Side-chain changes in a minibinder against chorismate mutase

The target was a chorismate mutase from Actinomycetota, the enzyme that converts chorismate to prephenate in aromatic amino acid biosynthesis. The site was a mostly helical surface with a run of acidic side chains, an exposed isoleucine and an adjoining loop.

Target sequence: MAIRAIRGATCLTANIAEEMNDAVAELIDQMMIRNRVSSAQVISILLTGTPDLTCAFPAAGIRIHGLTDVPLMCAQEMNVVGALERVVRIMAQVETDQERSEVHHVYLRGAEVLRADLFDDSGQSGQSGQSGQSGKDAQGA

Starting binder, 86 residues: GFFIYLNIPVELEKLFEDLMRLLRKLQKRIGKDGMRISVREENGINKIEVVLKDPDDPYEVNLKIYAVFKANGVHAARHMRVEVRQ

Folding the sequences together gives this model.
């Protein structure tokens, strides 16, 4: 049993609280299902919203969905020029037997483009890695 | 296994019917050993429990259920919960 981080993102079509609640609930469901983690295995959840999302705290979608005893924190995402609009991101810390490479990160409702950004950012931000910059990995073919 | 709980007010007849149509179609494809569906009414709520045995299928099923809510104009967050049990 180890501690792993699961990343997720989803997009909204508008700054509407009920759409946010649905999208967040769907996203956390998929993060748990795809990684085979129960609610008891979830340690903490960080949620971010892009600056154009002001209708509600994204954490409300987690609470309404019924995941009520897990520590949550919301933050505003960095306001980077050209970044994708109306995005909610989730970082969940979980206890799991999965290896880091086996963790399934989840991107829904058009957020799939952010998966490509993560490869670029992971090579720059945290680990002095060399392999994440391969053109083959980036192009998929 | 994977448990999906749906709590559908009896007033939302079309949503309930569309969900049951979807779930029965999925059960026919997956098989009753891989997907069990239970339905009961309690206090004006149709309670649907879906139990999935094969872990590779549960995320597709969950996404399709969300699509049915969207097609009916009903917000899913208060009506749907997923639990992973081992």
């Amino acid at each position: 049993m180890a501690i792993r981080a699961i990343r997720g993102a989803t997009c909204l079509t508008a700054n509407i609280a009920e759409e946010m609640n649905d999208a967040v609930a769907e996203l956390i469901d998929q993060m748990m299902i795809r990684n085979r983690v129960s609610s008891a295995q979830v340690i903490s959840i960080l949620l971010t919203g892009t600056p154009d999302l002001t209708c509600a705290f994204p954490a409300a979608g987690i609470r309404i969905h019924g995941l009520t005893d897990v520590p949550l924190m919301c933050a505003q995402e960095m306001n980077v020029v050209g970044a994708l609009e109306r995005v909610v991101r989730i970082m969940a810390q979980v206890e799991t037997d999965q290896e880091r490479s086996e963790v399934h990160h989840v991107y829904l409702r058009g957020a799939e483009v952010l998966r490509a950004d993560l490869f670029d950012d992971s090579g720059q931000s945290g680990q002095s890695g060399q392999s994440g910059q391969s053109g083959k990995d980036a192009q998929g073919a | 296994g994977f448990f999906i709980y749906l709590n559908i007010p009896v007033e939302l007849e079309k949503l309930f019917e569309d969900l049951m149509r979807l779930l029965r179609k999925l059960q026919k494809r997956i098989g009753k050993d891989g997907m069990r569906i239970s339905v009961r009414e309690e206090n004006g709520i149709n309670k649907i429990e879906v139990v999935l045995k094969d872990p590779d299928d549960p995320y597709e099923v969950n996404l399709k259920i969300y699509a049915v809510f969207k097609a009916n104009g009903v917000h899913a967050a208060r009506h749907m919960r997923v639990e992973v049990r081992q």

Every structure and outcome here came from computation, not from measurement.

In the starting model, the binder's second helix laid Pro58, Tyr59, Asn62, Leu63 and Tyr66 along the target helix between Glu26 and Arg34. The binder loop from His75 to Arg78 met the target's Glu18, Asn21, Asp22 and Ile64, and its fourth strand ran from the target's His65 across to residues 36 to 39. Each trial made one mutation in the baseline, meaning the best design up to that point, and was compared with it.

Trial 1. Val84 to Gly in the binder was expected to lower affinity sharply. On the fourth strand, the valine had rested against the target's Arg36, Val37 and Ser38. With glycine, the binder could not be placed reliably on the target. Glycine offers no side chain for packing and tends to loosen strands, and either effect could have contributed. Val84 stayed.

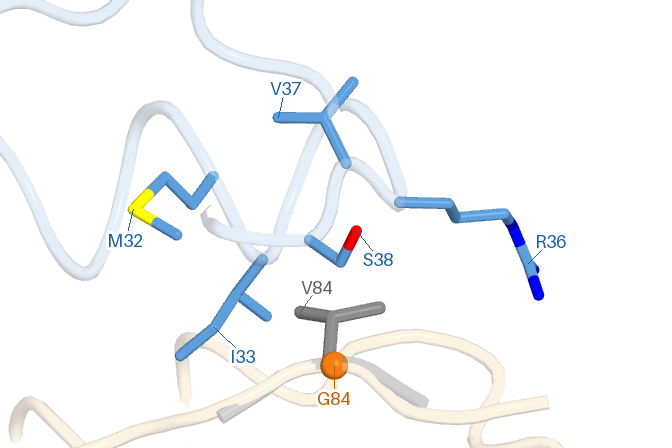
Binder Val84 to Gly, overlaid on the baseline pose, with the old side chain in gray, the new residue in orange and target Met32, Ile33, Arg36, Val37 and Ser38 in blue. Dashes in these pictures mark polar contacts in a single prediction; the text follows the consensus of the predictions, so the two can differ.

Trial 2. Predicted affinity with Tyr66 to Lys was badly compromised. From the second helix, the tyrosine had lain against the target's Glu26 and hydrogen bonded to its backbone and to Asp29. Lysine might seem a natural partner for two acids, but no dependable complex emerged. A flexible, charged chain was probably a poor substitute for a rigid ring that could both pack and hydrogen bond, and tyrosine was kept.

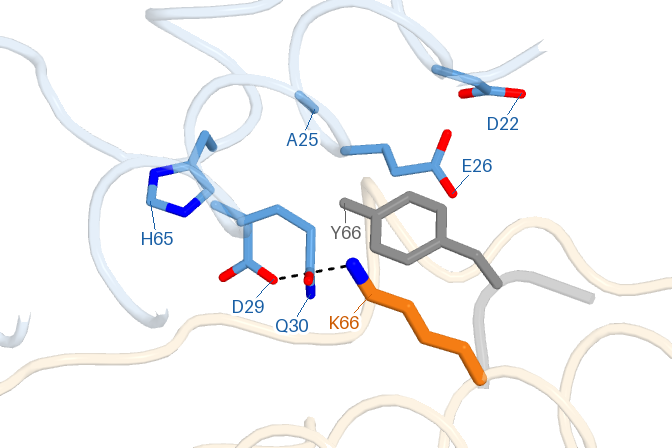
Binder Tyr66 to Lys, beside target Asp22, Ala25, Glu26, Asp29, Gln30 and His65.

Trial 3. For modelled binding, Arg78 to Met was strongly detrimental. This loop arginine had leaned on the target's Ile64, a contact that a nonpolar methionine could in principle have supplied too. Yet the variant's position on the target was uncertain. The charged end of arginine may have mattered near such an acidic surface, although it had formed no salt bridge with the target. The baseline did not change.

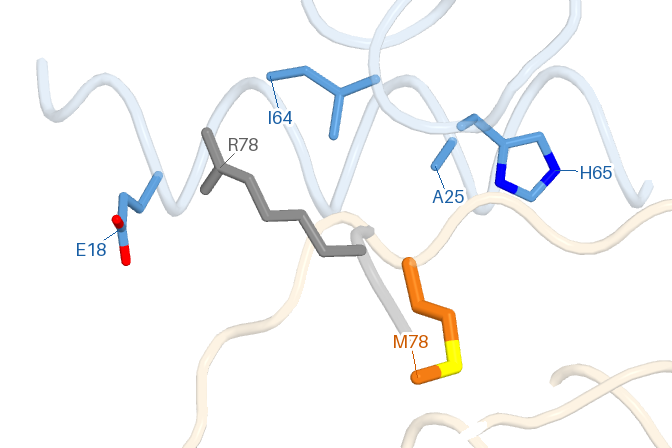
Binder Arg78 to Met, overlaid on the baseline pose, with target Glu18, Ala25, Ile64 and His65.

Trial 4. Arg78 to Phe was expected to weaken binding a great deal. An aromatic ring was another plausible partner for the target's Ile64, but it too gave no trustworthy bound structure. With both a flexible and a rigid nonpolar replacement faring badly, hydrophobic contact alone seemed not to account for the arginine's role. Arg78 remained.

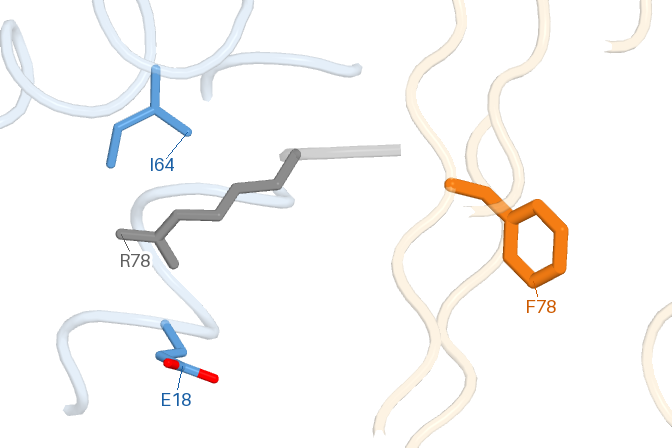
Binder Arg78 to Phe, overlaid on the baseline pose, with target Glu18 and Ile64.

Trial 5. Computed affinity with Leu63 to Met was compromised. The leucine had sat on the second helix against the target's Glu26 and Gln30, and the methionine variant was modelled too uncertainly for its contacts to be read. Even polar side chains have carbon stems to pack against, and compact, branched leucine may have fitted them better than the more mobile methionine. The mutation was dropped.

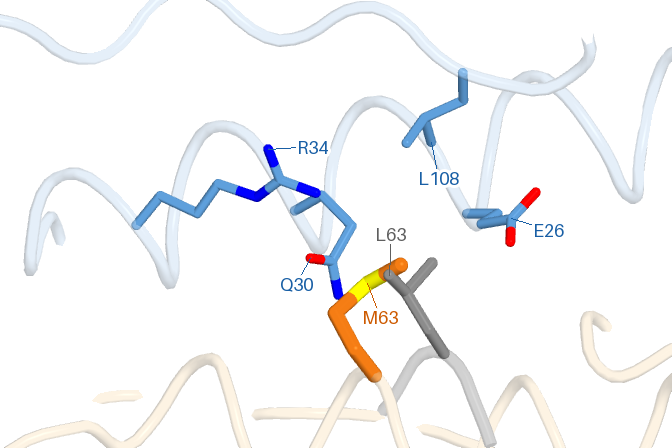
Binder Leu63 to Met, with target Glu26, Gln30, Arg34 and Leu108.

Trial 6. For predicted binding, Tyr66 to His was detrimental. Histidine preserved a ring and the ability to hydrogen bond, but the complex was poorly defined. Being shorter, it presumably could not both cover the target's Glu26 and reach Asp29 as tyrosine had. The loss was milder than with lysine, which hinted that a ring had some value here. The baseline kept Tyr66.

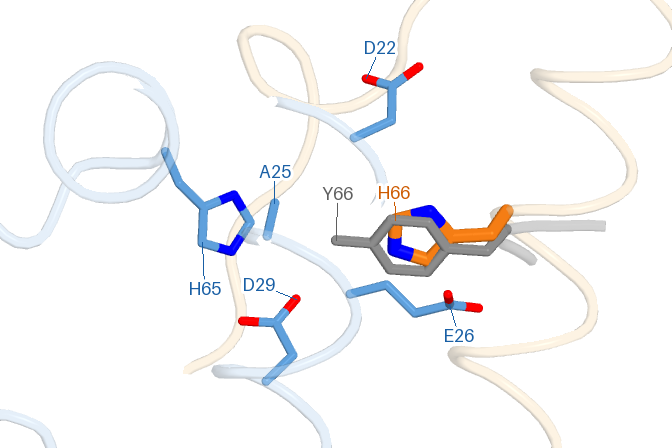
Binder Tyr66 to His, with target Asp22, Ala25, Glu26, Asp29 and His65.

Trial 7. Asn62 to Phe in the binder was expected to lower affinity. This second-helix asparagine had hydrogen bonded to the target's Asp29 and Gln30 while touching Ile33. Phenylalanine might have suited the isoleucine, but its side chain could make neither bond and needed much more room. That was a likely explanation, though there was no reliable pose to check it against. Asn62 was retained.

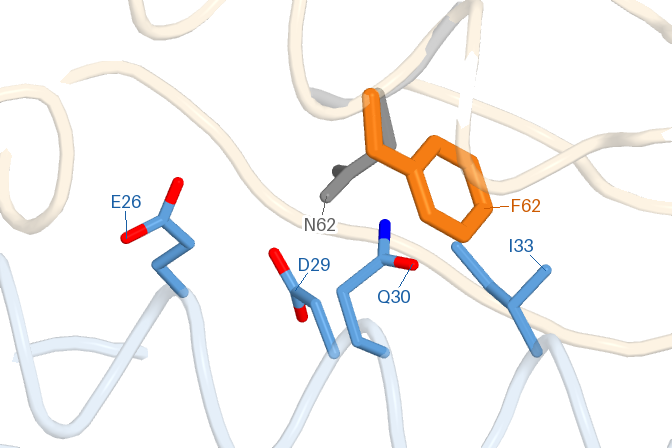
Binder Asn62 to Phe, overlaid on the baseline pose, with target Glu26, Asp29, Gln30 and Ile33.

Trial 8. Modelled affinity with Ala77 to Glu was severely compromised. The loop alanine had nestled against the target's Asn21, with its backbone hydrogen bonded to Asp22. The variant found no convincing placement. Glutamate probably crowded a spot where the binder's backbone came close to the target, and repulsion from Asp22 may have added to the cost. Alanine stayed.

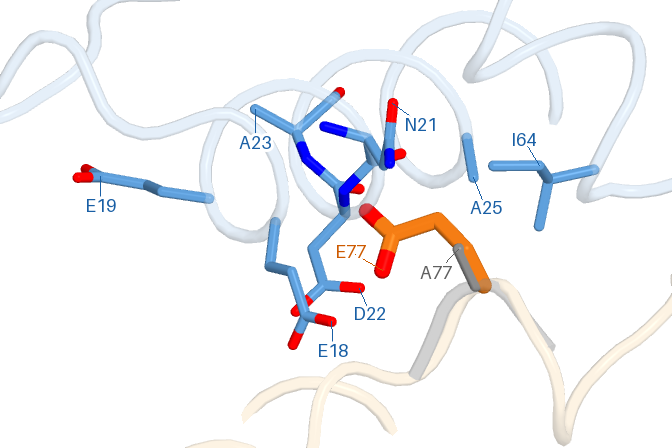
Binder Ala77 to Glu, overlaid on the baseline pose, with target residues including Glu18, Asn21, Asp22, Ala25 and Ile64.

Trial 9. For computed binding, His75 to Asn was detrimental. In the same loop, the histidine had touched and hydrogen bonded to both Glu18 and Asp22 of the target. Asparagine can donate hydrogen bonds too, but its variant could not be positioned with confidence. Perhaps its amide did not match the geometry of these acids. The starting design was still the baseline.

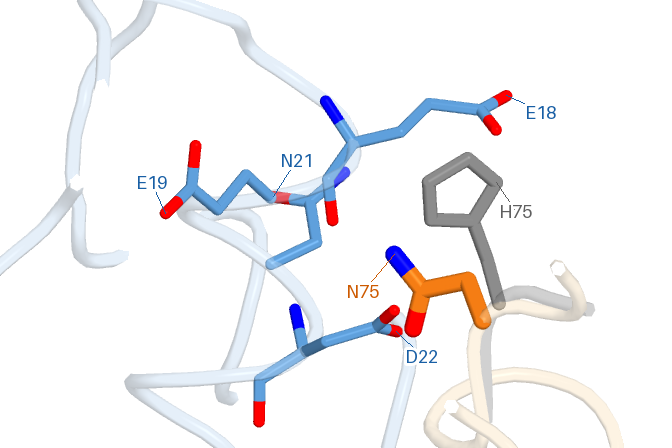
Binder His75 to Asn, overlaid on the baseline pose, with target Glu18, Glu19, Asn21 and Asp22.

Trial 10. His75 to Arg was expected to reduce affinity greatly. A positive charge facing the target's Glu18 and Asp22 looked attractive on paper, yet no credible arrangement replaced the histidine's contacts. Arginine may simply have been too long to engage acids lying so near the loop. It was not carried forward.

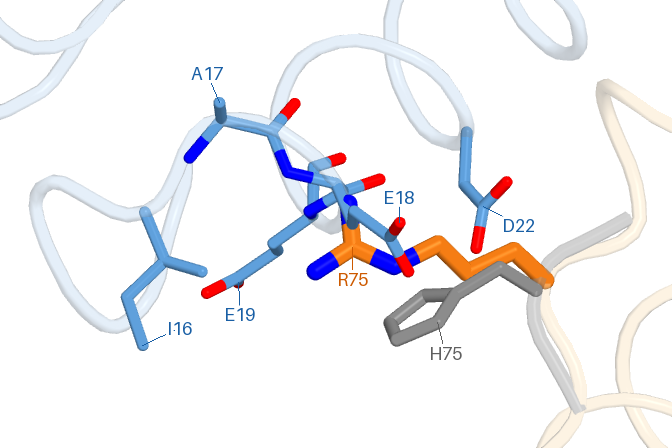
Binder His75 to Arg, overlaid on the baseline pose, with target Ile16, Ala17, Glu18, Glu19 and Asp22.

Trial 11. Predicted affinity with Ala76 to His was heavily compromised. This loop alanine had engaged the target only through a backbone hydrogen bond to Asp22, so its side chain could have looked free to vary. With histidine, however, the binding mode became unclear. The ring may have kept the loop from adopting the shape that the bond required. Ala76 was kept.

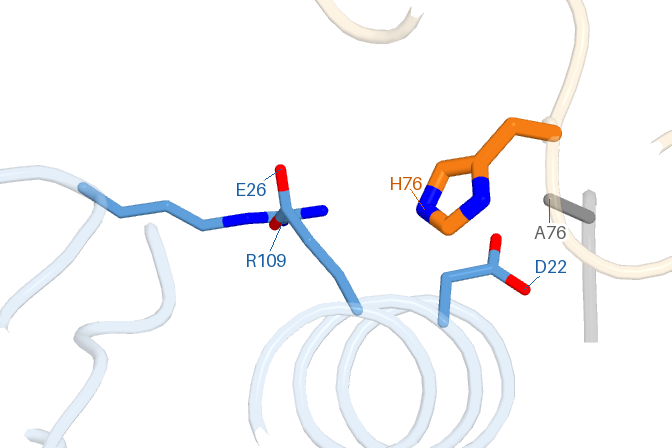
Binder Ala76 to His, with target Asp22, Glu26 and Arg109.

Trial 12. For modelled binding, Pro55 to Thr was strongly beneficial. The proline, in the loop before the second helix, had only grazed the target's Arg36, and threonine made no consistent contact with the target. The gains appeared elsewhere: binder Tyr66 now packed against target Ala25 and Asp29, and the backbone of binder Ala77 hydrogen bonded to target His65. Releasing proline's backbone constraint may have let the binder settle more closely, but local contacts did not explain the result. The Thr55 variant became the baseline.

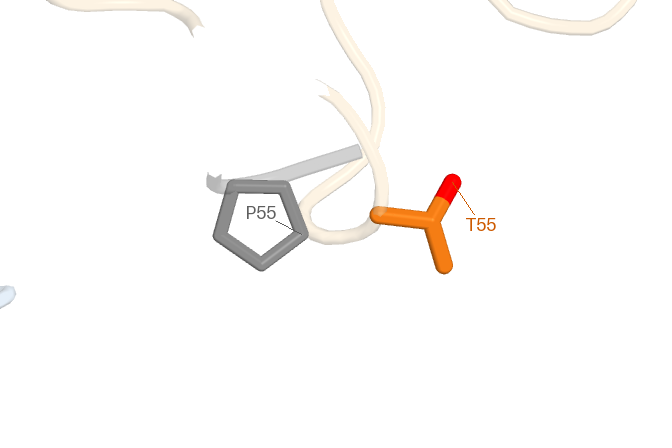
Binder Pro55 to Thr, with the proline version overlaid on the threonine version's pose and no target residue near enough to draw.

Trial 13. His75 to Ser in the binder was expected to raise affinity. In the Thr55 baseline, histidine had touched the target's Glu18 and Asp22 and hydrogen bonded to Asp22. Serine kept that bond and the Glu18 contact, giving up only the packing against Asp22. A short hydroxyl may have served this spot with less crowding. Size alone was not a sufficient explanation, since asparagine was also smaller than histidine and had fared worse, albeit with Pro55 still present. Ser75 joined Thr55 in the baseline.

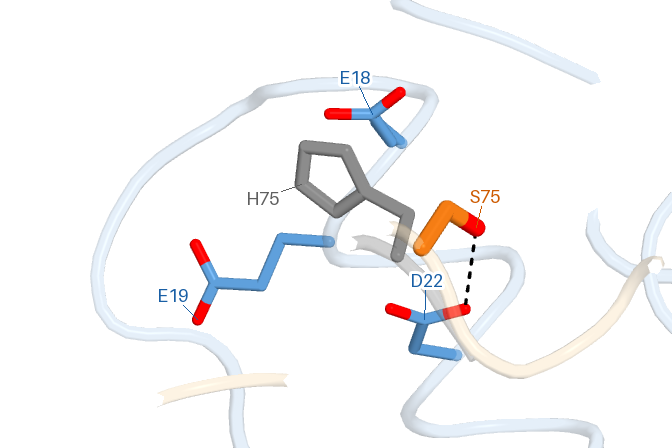
Binder His75 to Ser, with target Glu18, Glu19 and Asp22.

Trial 14. Computed affinity with Tyr59 to Ala was improved. Near the start of the second helix, alanine preserved the backbone hydrogen bond to the target's Gln30 but lost the tyrosine's contact with Arg34. Binder Glu83 also lost a hydrogen bond to the backbone of target Ser39. Those losses did not explain a gain, though alanine's strong preference for helices might have helped. Ala59 was carried forward with Thr55 and Ser75.

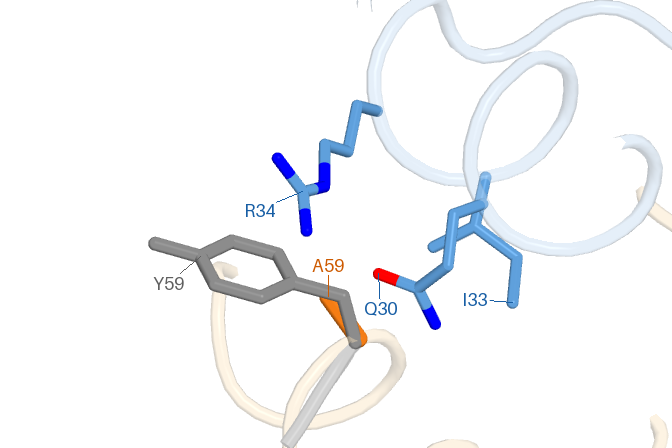
Binder Tyr59 to Ala, with target Gln30, Ile33 and Arg34.

Trial 15. For predicted binding, Ala77 to Lys was highly detrimental. Alanine had fitted against the target's Asn21, with backbone hydrogen bonds to Asp22 and His65, whereas lysine only brushed Asn21 and Asp22. The binder shifted, losing the packing of its Asn62 against target Asp29 and of its Arg78 against target Ile64, along with the backbone bond from its Met80 to target His65. Long side chains of both charges had now fared badly here, which pointed to a lack of room. Ala77 stayed.

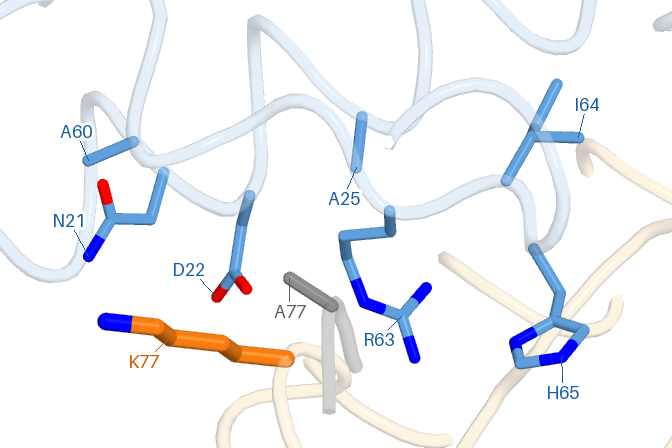
Binder Ala77 to Lys, with target Asn21, Asp22, Ala25, Ala60, Arg63, Ile64 and His65.

Trial 16. Tyr66 to Arg was expected to lower affinity steeply. Arginine formed a salt bridge with the target's Asp29, still lay against Ala25 and Glu26, and kept a hydrogen bond to the Ala25 backbone. It lost the tyrosine's bond to the Glu26 backbone and its packing against Asp29. Packing also disappeared between binder Asn62, Ala77 and Met80 and target Asp29, Asn21 and His65, respectively. Taken with lysine and histidine, this suggested that tyrosine's particular shape helped seat the wider interface, which one salt bridge could not make up for. The baseline stood.

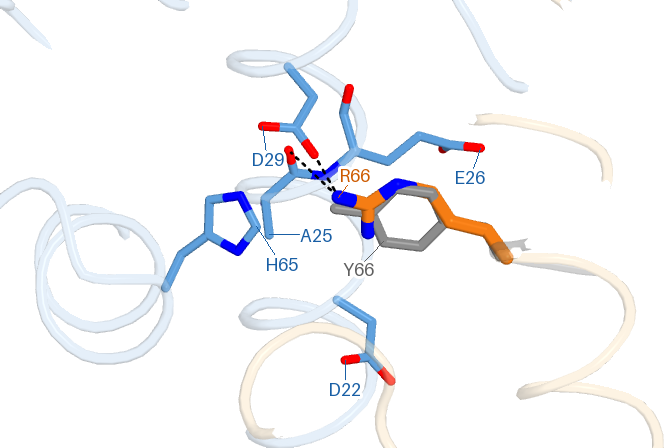
Binder Tyr66 to Arg, with target Asp22, Ala25, Glu26, Asp29 and His65.

The best design overall combined Pro55 to Thr, Tyr59 to Ala and His75 to Ser. It was predicted to bind far better than the start, and its interface was modelled with confidence.

Final binder sequence: GFFIYLNIPVELEKLFEDLMRLLRKLQKRIGKDGMRISVREENGINKIEVVLKDTDDPAEVNLKIYAVFKANGVSAARHMRVEVRQ

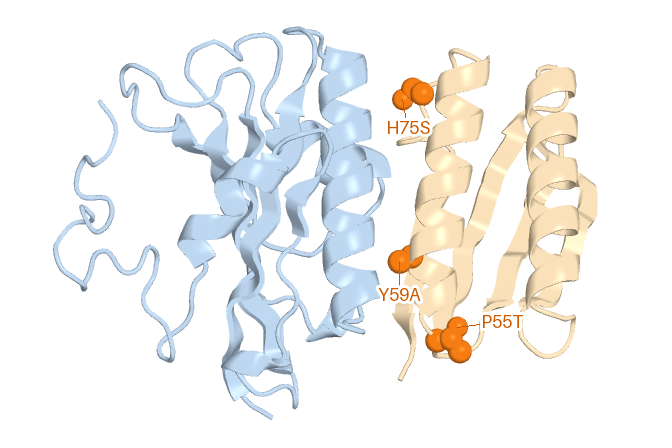
The whole final complex, with the target in pale blue, the binder in pale orange and the side chains of binder Thr55, Ala59 and Ser75 as orange spheres.

At the center of this site, the predictions favored side chains that fitted closely against the target helix. That meant binder Tyr66 packing and hydrogen bonding across target Ala25, Glu26 and Asp29, the small amide of binder Asn62 bonding to target Asp29 and Gln30, and branched Leu63 alongside. On the binder's fourth strand, Val82 and Val84 supplied nonpolar cover for target Ile33, with Val84 also reaching the adjoining target loop. Of those two, only Val84 was tested.

Around the target's Asp22, the predictions favored a compact binder loop, with serine at 75 and alanines at 76 and 77 bonding through their backbones, followed by an arginine at 78 against target Ile64. Toward the binder's edge, they preferred threonine to proline at 55 and alanine to tyrosine at 59, though neither residue added a contact of its own. They disfavored bulk at binder positions 62, 76 and 77, nonpolar replacements for Arg78, and removal of the Val84 side chain. Acidic as the site was, every lysine or arginine introduced lowered predicted affinity, so the models appeared to favor shape and hydrogen bond geometry over simple charge matching.